An antibody Fv against a transporter-associated domain

The surface covered by this antibody was built mostly from β-strands and their adjoining loops, and it mixed aliphatic side chains with acidic and basic ones. It belonged to a transporter-associated domain-containing protein from unclassified Bacteroidota. All structures and outcomes described here came from computation, not experiment.

Target sequence: MFGDIEDEYDIEEETEIKLTDNSYIFSARLEVEYLNEKYKLSIPLNDEYETLAGFIIYQHQSIPVLNEKIHVSPYLFTILKGSGSRLDEVKIEIDE

Starting Fv: VH: EVQLQESGAELMKPGASVKISCKATGYTLIAYDMEWIKQRPGHSLEWIGEIIPFIGNTYYNEKVKGKVTFTADASSNTAYMQLSSLTSEDSAVYYCARKGVTPEYWGQGTTLTVSS VL: DIELTQSPATLSVTPGDSVSLSCRASQSVSKNLHWYQQKSHESPRLLIKYADNLQSGIPSRFSGSGSGTDFTLSINSVETEDFGVYFCQQTRSGMTTFGGGTKLDIK

Folding the sequences together gives this model.
């Protein structure tokens, strides 16, 4: 038993892939601030959300369906995996 | 430079199947989505669907469900569209287009003619 | 499905005229509306992305405007190379759709 570690998250299950300098596939559960810092992105931060899923739902004002595209310039977000109540994986593409 | 080269024109009989290829050069096929568009002579563009090659997801227009299948082969950097049970309504030009933020790169088109 | 209605179907003009082409969506697509030009026997070419963003390499006489359901492609001082068919496309939904096209002809 890890007396010091309370985090039993399976972090290696979270998809985090850089396809090109301008495209990524991420677990929607990853935090926006983390993604911005690691990949030098500028996805807007807001107290209303912490995760990529939260940001997308905030921008979209509903839960998007599979393959739906959400454009927040210069980013395009594509819903790759999810259910009717949850986003699981998102593709991010950068215009230019 | 990015280029999409489609296979050559096809002349087919009703009831047959055909497989149209779209070879990508200048980029890695699985890094971008691919959509397929149909255009009958004198008609507008009609979206057939798209494939997201990295995860293998496919999305089809309801009008073509059961007729069309998309595949992609990373080793040959080539996307494919198969049309089955051909009829004269399938006679058209078929385009592949790389779907990034917007579809900026189009194949030259494949003319399919279905006649008895 | 989001339907796109383009008008007029055909527009006959003299080079030097300024024109506006309309695209109307059956429901809001926000700014997820793009414009293409297709010349005879060629693949479509992207002109305007996201309603008003001019694609690199496209002449500045082309411009776009609109949001929601009503969109306009404008060509200031039509040139002879501009004749062809213009299509709008929405990408708001997972099922992308195209308008019926507007043919720009020489009068």
């Amino acid at each position: 038993m890890f007396g010091d570690i309370e985090d039993e998250y399976d972090i290696e299950e979270e998809t985090e892939i850089k396809l090109t300098d301008n495209s990524y596939i991420f677990s929607a559960r990853l935090e926006v601030e983390y993604l911005n810092e690691k990949y030098k992105l500028s996805i807007p931060l807001n107290d209303e959300y912490e995760t990529l899923a939260g940001f997308i739902i905030y921008q979209h004002q509903s839960i998007p369906v599979l393959n739906e595209k959400i454009h927040v310039s210069p980013y395009l977000f594509t819903i790759l995996k999810g259910s009717g109540s949850r986003l699981d994986e998102v593709k991010i593409e950068i215009d230019e | 430079e990015v280029q999409l080269q489609e296979s050559g024109a096809e002349l087919m009989k009703p009831g047959a199947s055909v497989k149209i290829s779209c070879k990508a050069t200048g980029y890695t096929l699985i890094a971008y989505d691919m959509e397929w568009i149909k255009q009958r002579p004198g008609h507008s563009l009609e979206w057939i669907g798209e494939i997201i090659p990295f995860i293998g997801n496919t999305y089809y227009n309801e009008k073509v469900k059961g007729k069309v299948t998309f595949t992609a082969d990373a080793s040959s950097n080539t996307a494919y569209m198969q049309l089955s049970s051909l009829t004269s309504e399938d006679s058209a030009v078929y385009y592949c287009a790389r779907k990034g933020v917007t579809p900026e790169y189009w194949g030259q088109g494949t003319t399919l003619t279905v006649s008895s | 499905d989001i339907e796109l209605t383009q008008s007029p179907a055909t527009l006959s003009v003299t080079p030097g005229d300024s024109v506006s082409l309309s695209c109307r969506a059956s429901q809001s697509v926000s700014k997820n509306l793009h414009w293409y030009q297709q010349k005879s026997h060629e693949s479509p070419r992207l002109l305007i992305k996201y309603a008003d963003n001019l694609q690199s390499g496209i002449p500045s006489r082309f411009s776009g405007s609109g949001s929601g359901t009503d969109f306009t492609l404008s060509i200031n001082s039509v040139e002879t190379e501009d004749f062809g068919v213009y299509f709008c496309q929405q990408t708001r939904s997972g099922m992308t759709t195209f308008g019926g096209g507007t043919k720009l002809d020489i009068k």

Residues are numbered sequentially along each chain, not by an antibody convention. H: marks the heavy chain, L: marks the light chain, and target residues have no prefix. In the starting model, CDR-H2 lay against Ile17, Leu19 and Leu80, while CDR-H3 reached Lys69, Leu76 and Asp95. The light chain met Asn67, Glu68, His71 and Asp95. Each candidate was made from, and compared with, the best design up to that point, called the parent sequence.

The predicted effect of L:Arg92→Gln on binding was strongly negative. In CDR-L3, the arginine had formed a salt bridge with Glu68, whereas the glutamine candidate could not be placed reliably on the target. Glutamine is shorter and uncharged, so loss of the ion pair was a plausible cause.

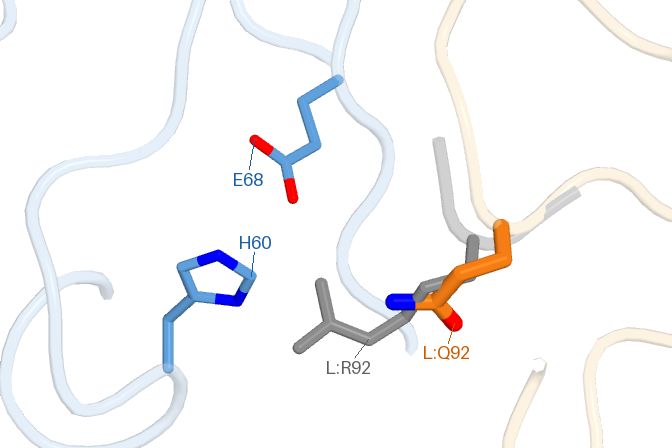
L:Arg92→Gln near His60 and Glu68, with the old side chain in gray, the new one in orange and target residues in blue. Dashes in these pictures mark polar contacts in a single prediction; some don't hold up in repeat predictions, and the text doesn't count them.

Introducing H:Gly100→Phe was predicted to raise binding. This CDR-H3 glycine had only grazed Leu76 and Glu93. The phenyl ring lay against Asn22, Glu93, Ile94 and Asp95, and an unfavorable approach of H:Glu104 to Asp95 disappeared. The ring probably covered surface that glycine had left open, and this candidate became the parent sequence.

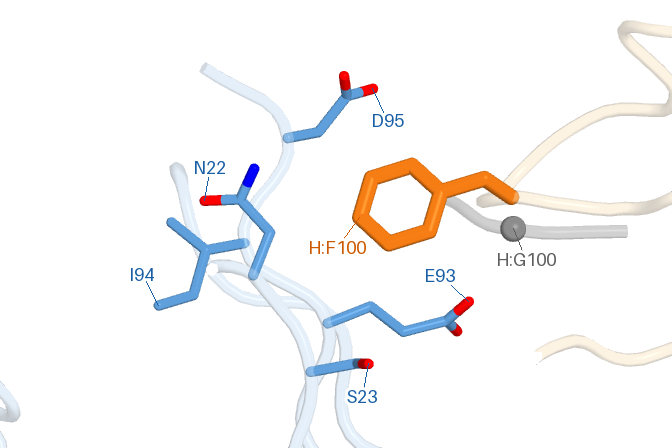
H:Gly100→Phe with Asn22, Glu93, Ile94 and Asp95.

Against the new parent, H:Ile55→Trp was expected to be much the weaker binder. Isoleucine in CDR-H2 had rested on Leu80, but no dependable bound arrangement emerged with tryptophan. The indole may have been too bulky for the site.

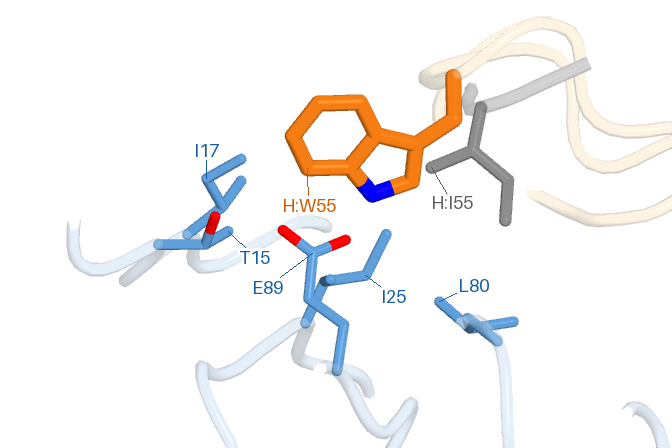
H:Ile55→Trp near Ile17, Ile25 and Leu80.

When H:Phe100→Lys was made, predicted recognition deteriorated sharply. The ring's contacts with Asn22, Glu93 and Ile94 gave way to a complex too uncertain to interpret. Although a cation might seem suited to nearby Glu93 and Asp95, a flexible, charged chain was apparently no substitute for a broad nonpolar face.

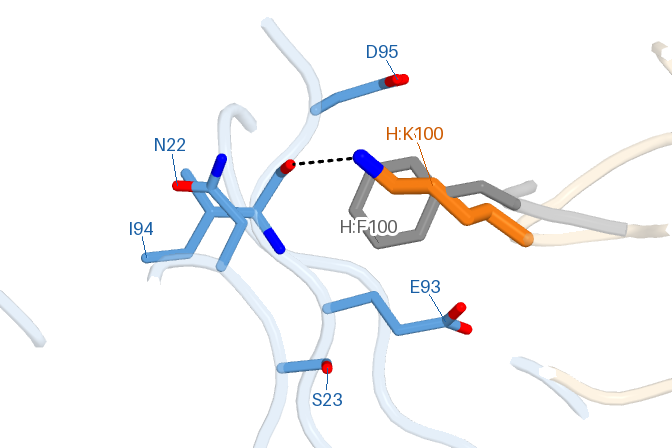
H:Phe100→Lys near Asn22, Glu93, Ile94 and Asp95.

The effect of H:Ile55→Leu on modelled binding was negative. Leucine kept the contact with Leu80 and also reached Ile25, so the contacts did not explain the decline. Together with the tryptophan result, it suggested a preference for isoleucine's compact, β-branched shape.

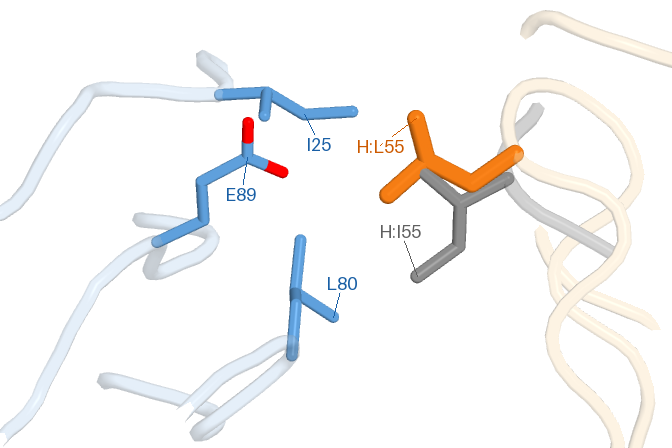
H:Ile55→Leu with Ile25 and Leu80.

Introducing H:Val101→Leu raised predicted binding greatly. Valine in CDR-H3 had touched Leu76 and Asp95. Leucine retained both, extended to Glu93 and made a backbone hydrogen bond with that residue. Nearby, H:Lys99 formed a salt bridge with Glu93 and L:Asn53 hydrogen-bonded to Asp95, although H:Phe100 lost touch with Asp95. The longer side chain seemed to seat the whole loop better, and the replacement was carried forward.

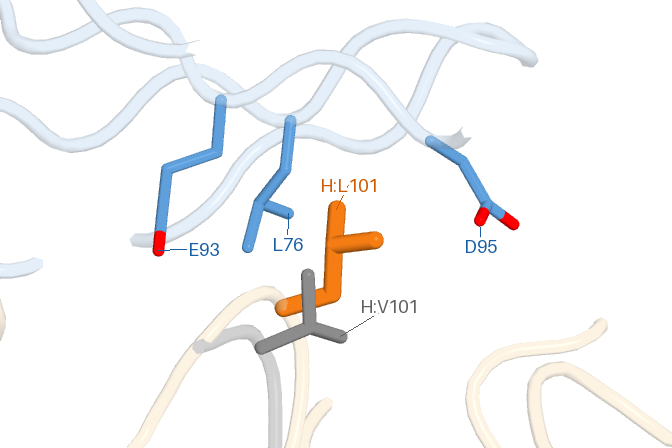
H:Val101→Leu with Leu76, Glu93 and Asp95.

A candidate combining L:Lys31→Asp and L:Asn53→Ser was predicted to bind about as well as the parent sequence. In CDR-L1, aspartate touched and hydrogen-bonded to His71, where lysine had lacked a steady partner. In CDR-L2, serine gave up the hydrogen bond to Asp95. CDR-L3 gained polar contacts with Asn67, Glu68 and Lys69, while H:Phe54 left Ile25. Gains and losses may have cancelled, but the replacements were not tested separately, and neither was kept.

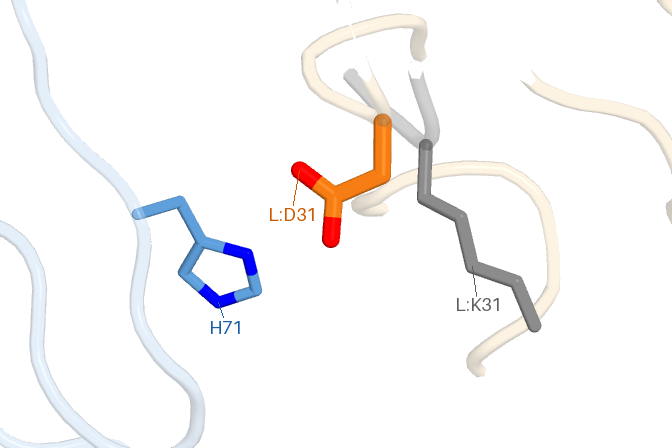
L:Lys31→Asp beside His71.

With H:Asp33→Thr, recognition was expected to deteriorate. The CDR-H1 aspartate had formed a salt bridge with Lys91, at the price of lying near the like-charged Glu93. Threonine removed that repulsion but offered Lys91 only a hydrogen bond. The ion pair therefore appeared to be worth more than the repulsion cost.

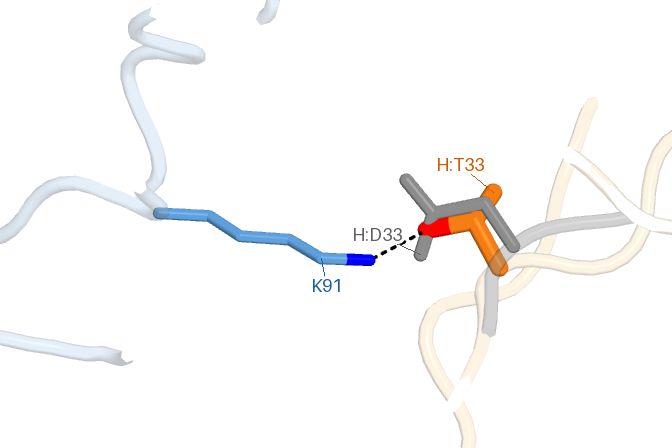
H:Asp33→Thr beside Lys91.

The joint effect of H:Ala31→Leu and L:Gly94→Val on predicted binding was positive. Alanine in CDR-H1 had skimmed Leu19, Thr20, Ser23 and Lys91, whereas leucine settled against Thr20. Glycine in CDR-L3 had only brushed Asn67, whereas valine lay against Asn67 and Glu68. Both turned glancing contacts into firmer ones, though their separate contributions remained unknown. Both entered the parent sequence.

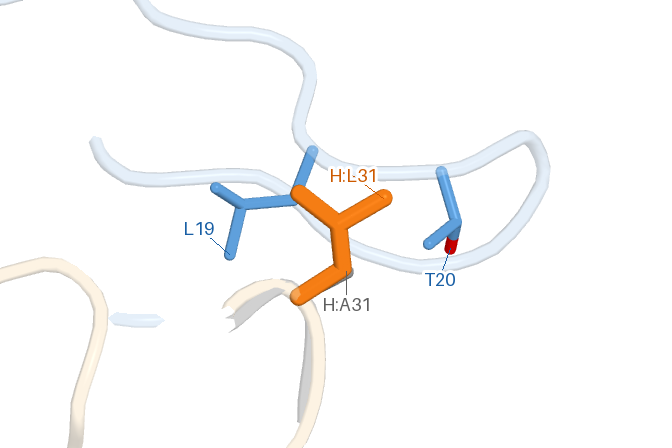
H:Ala31→Leu with Leu19 and Thr20.

Introducing H:Lys99→Ser left modelled binding essentially intact. The CDR-H3 lysine had lain along Lys69 and paired with Glu93, which serine scarcely reached. This salt bridge thus seemed dispensable, perhaps because the charge also sat close to positive Lys69. With no gain from the change, lysine stayed.

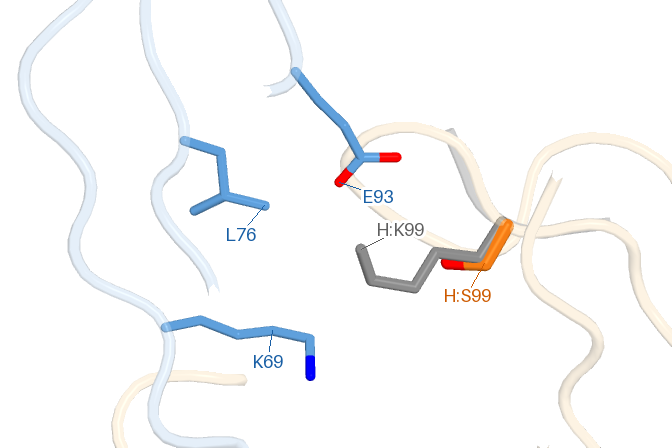
H:Lys99→Ser with Lys69, Leu76 and Glu93.

Versus the parent sequence, H:Leu101→Asn was predicted to be far the weaker binder. Asparagine kept only a faint contact with Glu93, losing leucine's hold on Leu76 and Asp95 and its backbone hydrogen bond. The loop rearranged: H:Lys99 left both its partners, H:Phe100 traded Asn22 for Leu76, and H:Thr102 hydrogen-bonded to Asp95. Since asparagine is close to leucine in size and even valine had served, nonpolar character probably mattered here as well as reach.

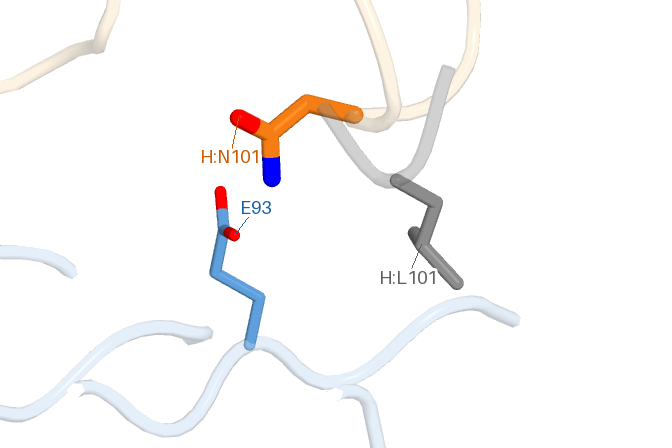
H:Leu101→Asn near Glu93, with the old binder superimposed on the new pose.

When L:Asn32→Leu was made, computed recognition deteriorated. Asparagine in CDR-L1 had been at the margin of His71, and leucine pressed against it more fully. Meanwhile H:Lys99 lost its side-chain packing with Lys69 while their positive charges remained close. These changes did not clearly explain the result, but fuller contact with His71 brought no predicted benefit.

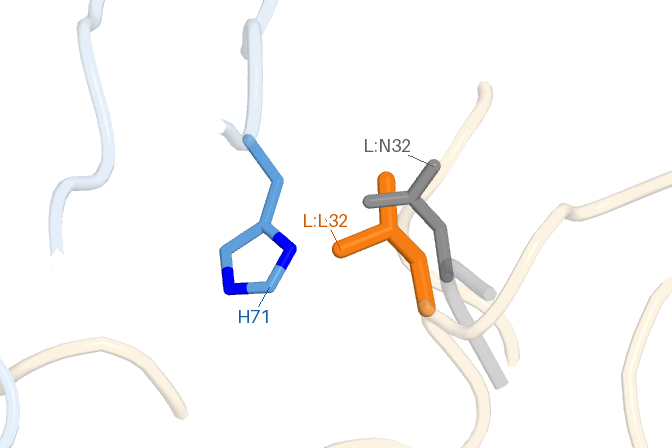
L:Asn32→Leu beside His71.

The predicted effect of H:Ile52→Phe together with H:Ile55→Leu was neutral. In CDR-H2, H:Ile52 had made only light contact with Asn67, Leu80 and Lys91, whereas phenylalanine lay against Leu19, Ile25, Leu80 and Lys91. H:Leu55 again added Ile25 to its contact with Leu80, and the charges of H:Lys99 and Lys69 drew close. The parent sequence was retained.

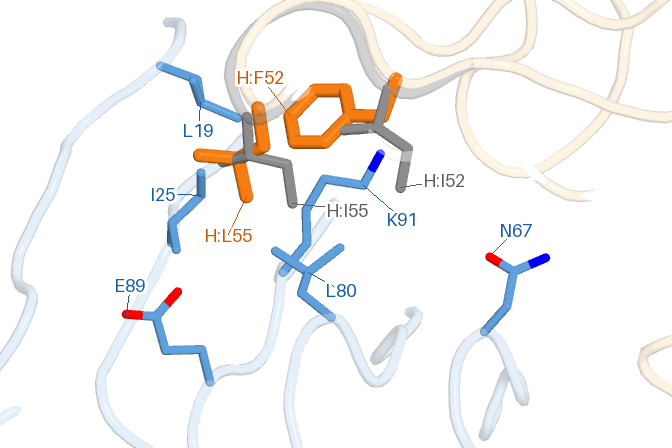
H:Ile52→Phe and H:Ile55→Leu with Leu19, Ile25, Leu80 and Lys91.

Introducing H:Ile52→Phe alone also left predicted binding about the same. The ring reached the same target residues, again with H:Lys99 near the charge of Lys69. The position evidently had room for an aromatic group, but the added contact brought no net gain and the replacement was not kept. The comparison also suggested that H:Leu55, unfavorable in an earlier parent, cost little in this setting.

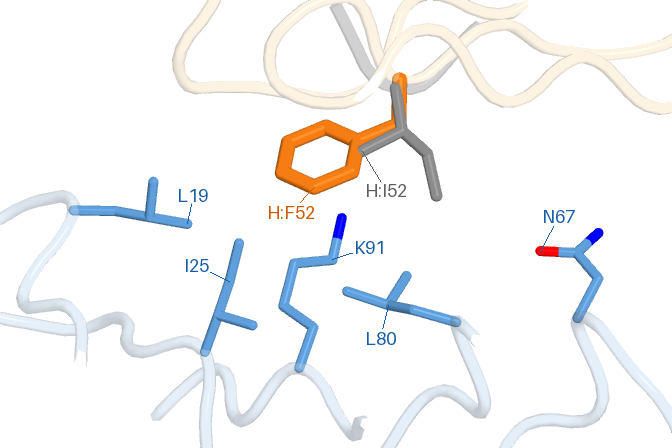
H:Ile52→Phe with Leu19, Ile25, Leu80 and Lys91.

Compared with the parent sequence, L:Tyr50→Gln was expected to bind far more weakly. The CDR-L2 tyrosine had rested against His71, while glutamine merely brushed Asp95. L:Asn32 and the backbone of L:Arg92 found hydrogen bonds to His71, but H:Glu50 lost its bonds to Asn67 and Lys69, and H:Leu31 left Thr20. Such distant losses suggested that the tyrosine helped to orient the entire Fv.

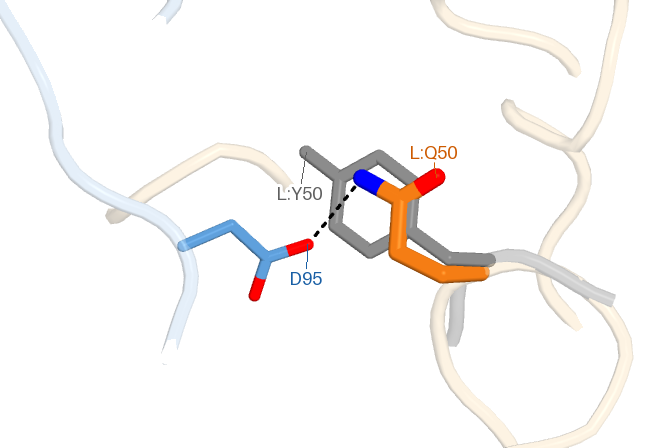
L:Tyr50→Gln near Asp95, with the old binder superimposed on the new pose.

With L:Tyr50→Val, modelled recognition deteriorated severely. Valine still touched His71, yet H:Lys99 lost its packing with Lys69 and its salt bridge to Glu93, and H:Leu101 no longer lay against Glu93. Neither a polar nor a small nonpolar side chain had stood in for tyrosine, which pointed to the size and flatness of its ring.

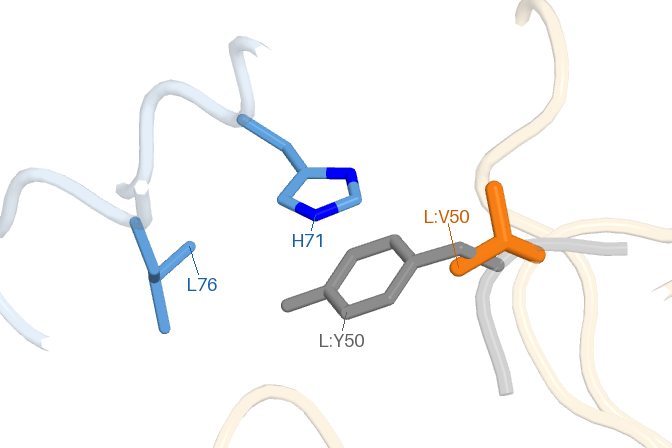
L:Tyr50→Val with His71 and Leu76.

The best design overall carried H:Ala31→Leu, H:Gly100→Phe, H:Val101→Leu and L:Gly94→Val. Its interface was modelled with confidence, and it was predicted to bind far better than the starting Fv.

Final Fv: VH: EVQLQESGAELMKPGASVKISCKATGYTLILYDMEWIKQRPGHSLEWIGEIIPFIGNTYYNEKVKGKVTFTADASSNTAYMQLSSLTSEDSAVYYCARKFLTPEYWGQGTTLTVSS VL: DIELTQSPATLSVTPGDSVSLSCRASQSVSKNLHWYQQKSHESPRLLIKYADNLQSGIPSRFSGSGSGTDFTLSINSVETEDFGVYFCQQTRSVMTTFGGGTKLDIK

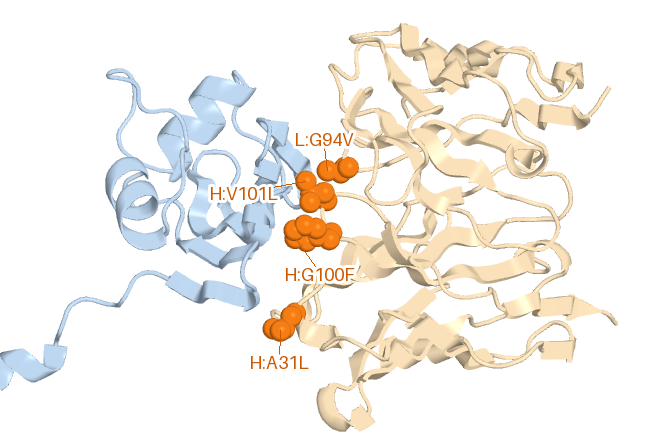
The whole final complex, with the target in pale blue, the binder in pale orange and side chains that differ from the start as orange spheres.

On this target, the predictions favored nonpolar side chains in CDR-H3, even beside acidic residues: an aromatic ring at H:100 against Asn22, Glu93 and Ile94, and leucine at H:101 against Leu76, Glu93 and Asp95. They also favored tyrosine at L:50 against His71, arginine at L:92 for Glu68, aspartate at H:33 for Lys91 and isoleucine at H:55 on Leu80. Leucine at H:31 and valine at L:94 were favored as a pair. H:Phe54 on the aliphatic patch, H:Glu50 at Lys69 and L:Lys49 at Asp95 also belonged to the modelled interface but were never varied, while H:52 and H:99 tolerated the replacements tried.

The predictions argued against lysine at H:100, a polar residue at H:101, great bulk at H:55, leucine at L:32, loss of the ring at L:50 and neutral replacements at L:92 or H:33. Additional contact was not enough in itself, and the clearest predicted gains came where a small residue gave way to a larger nonpolar one that suited the neighboring surface.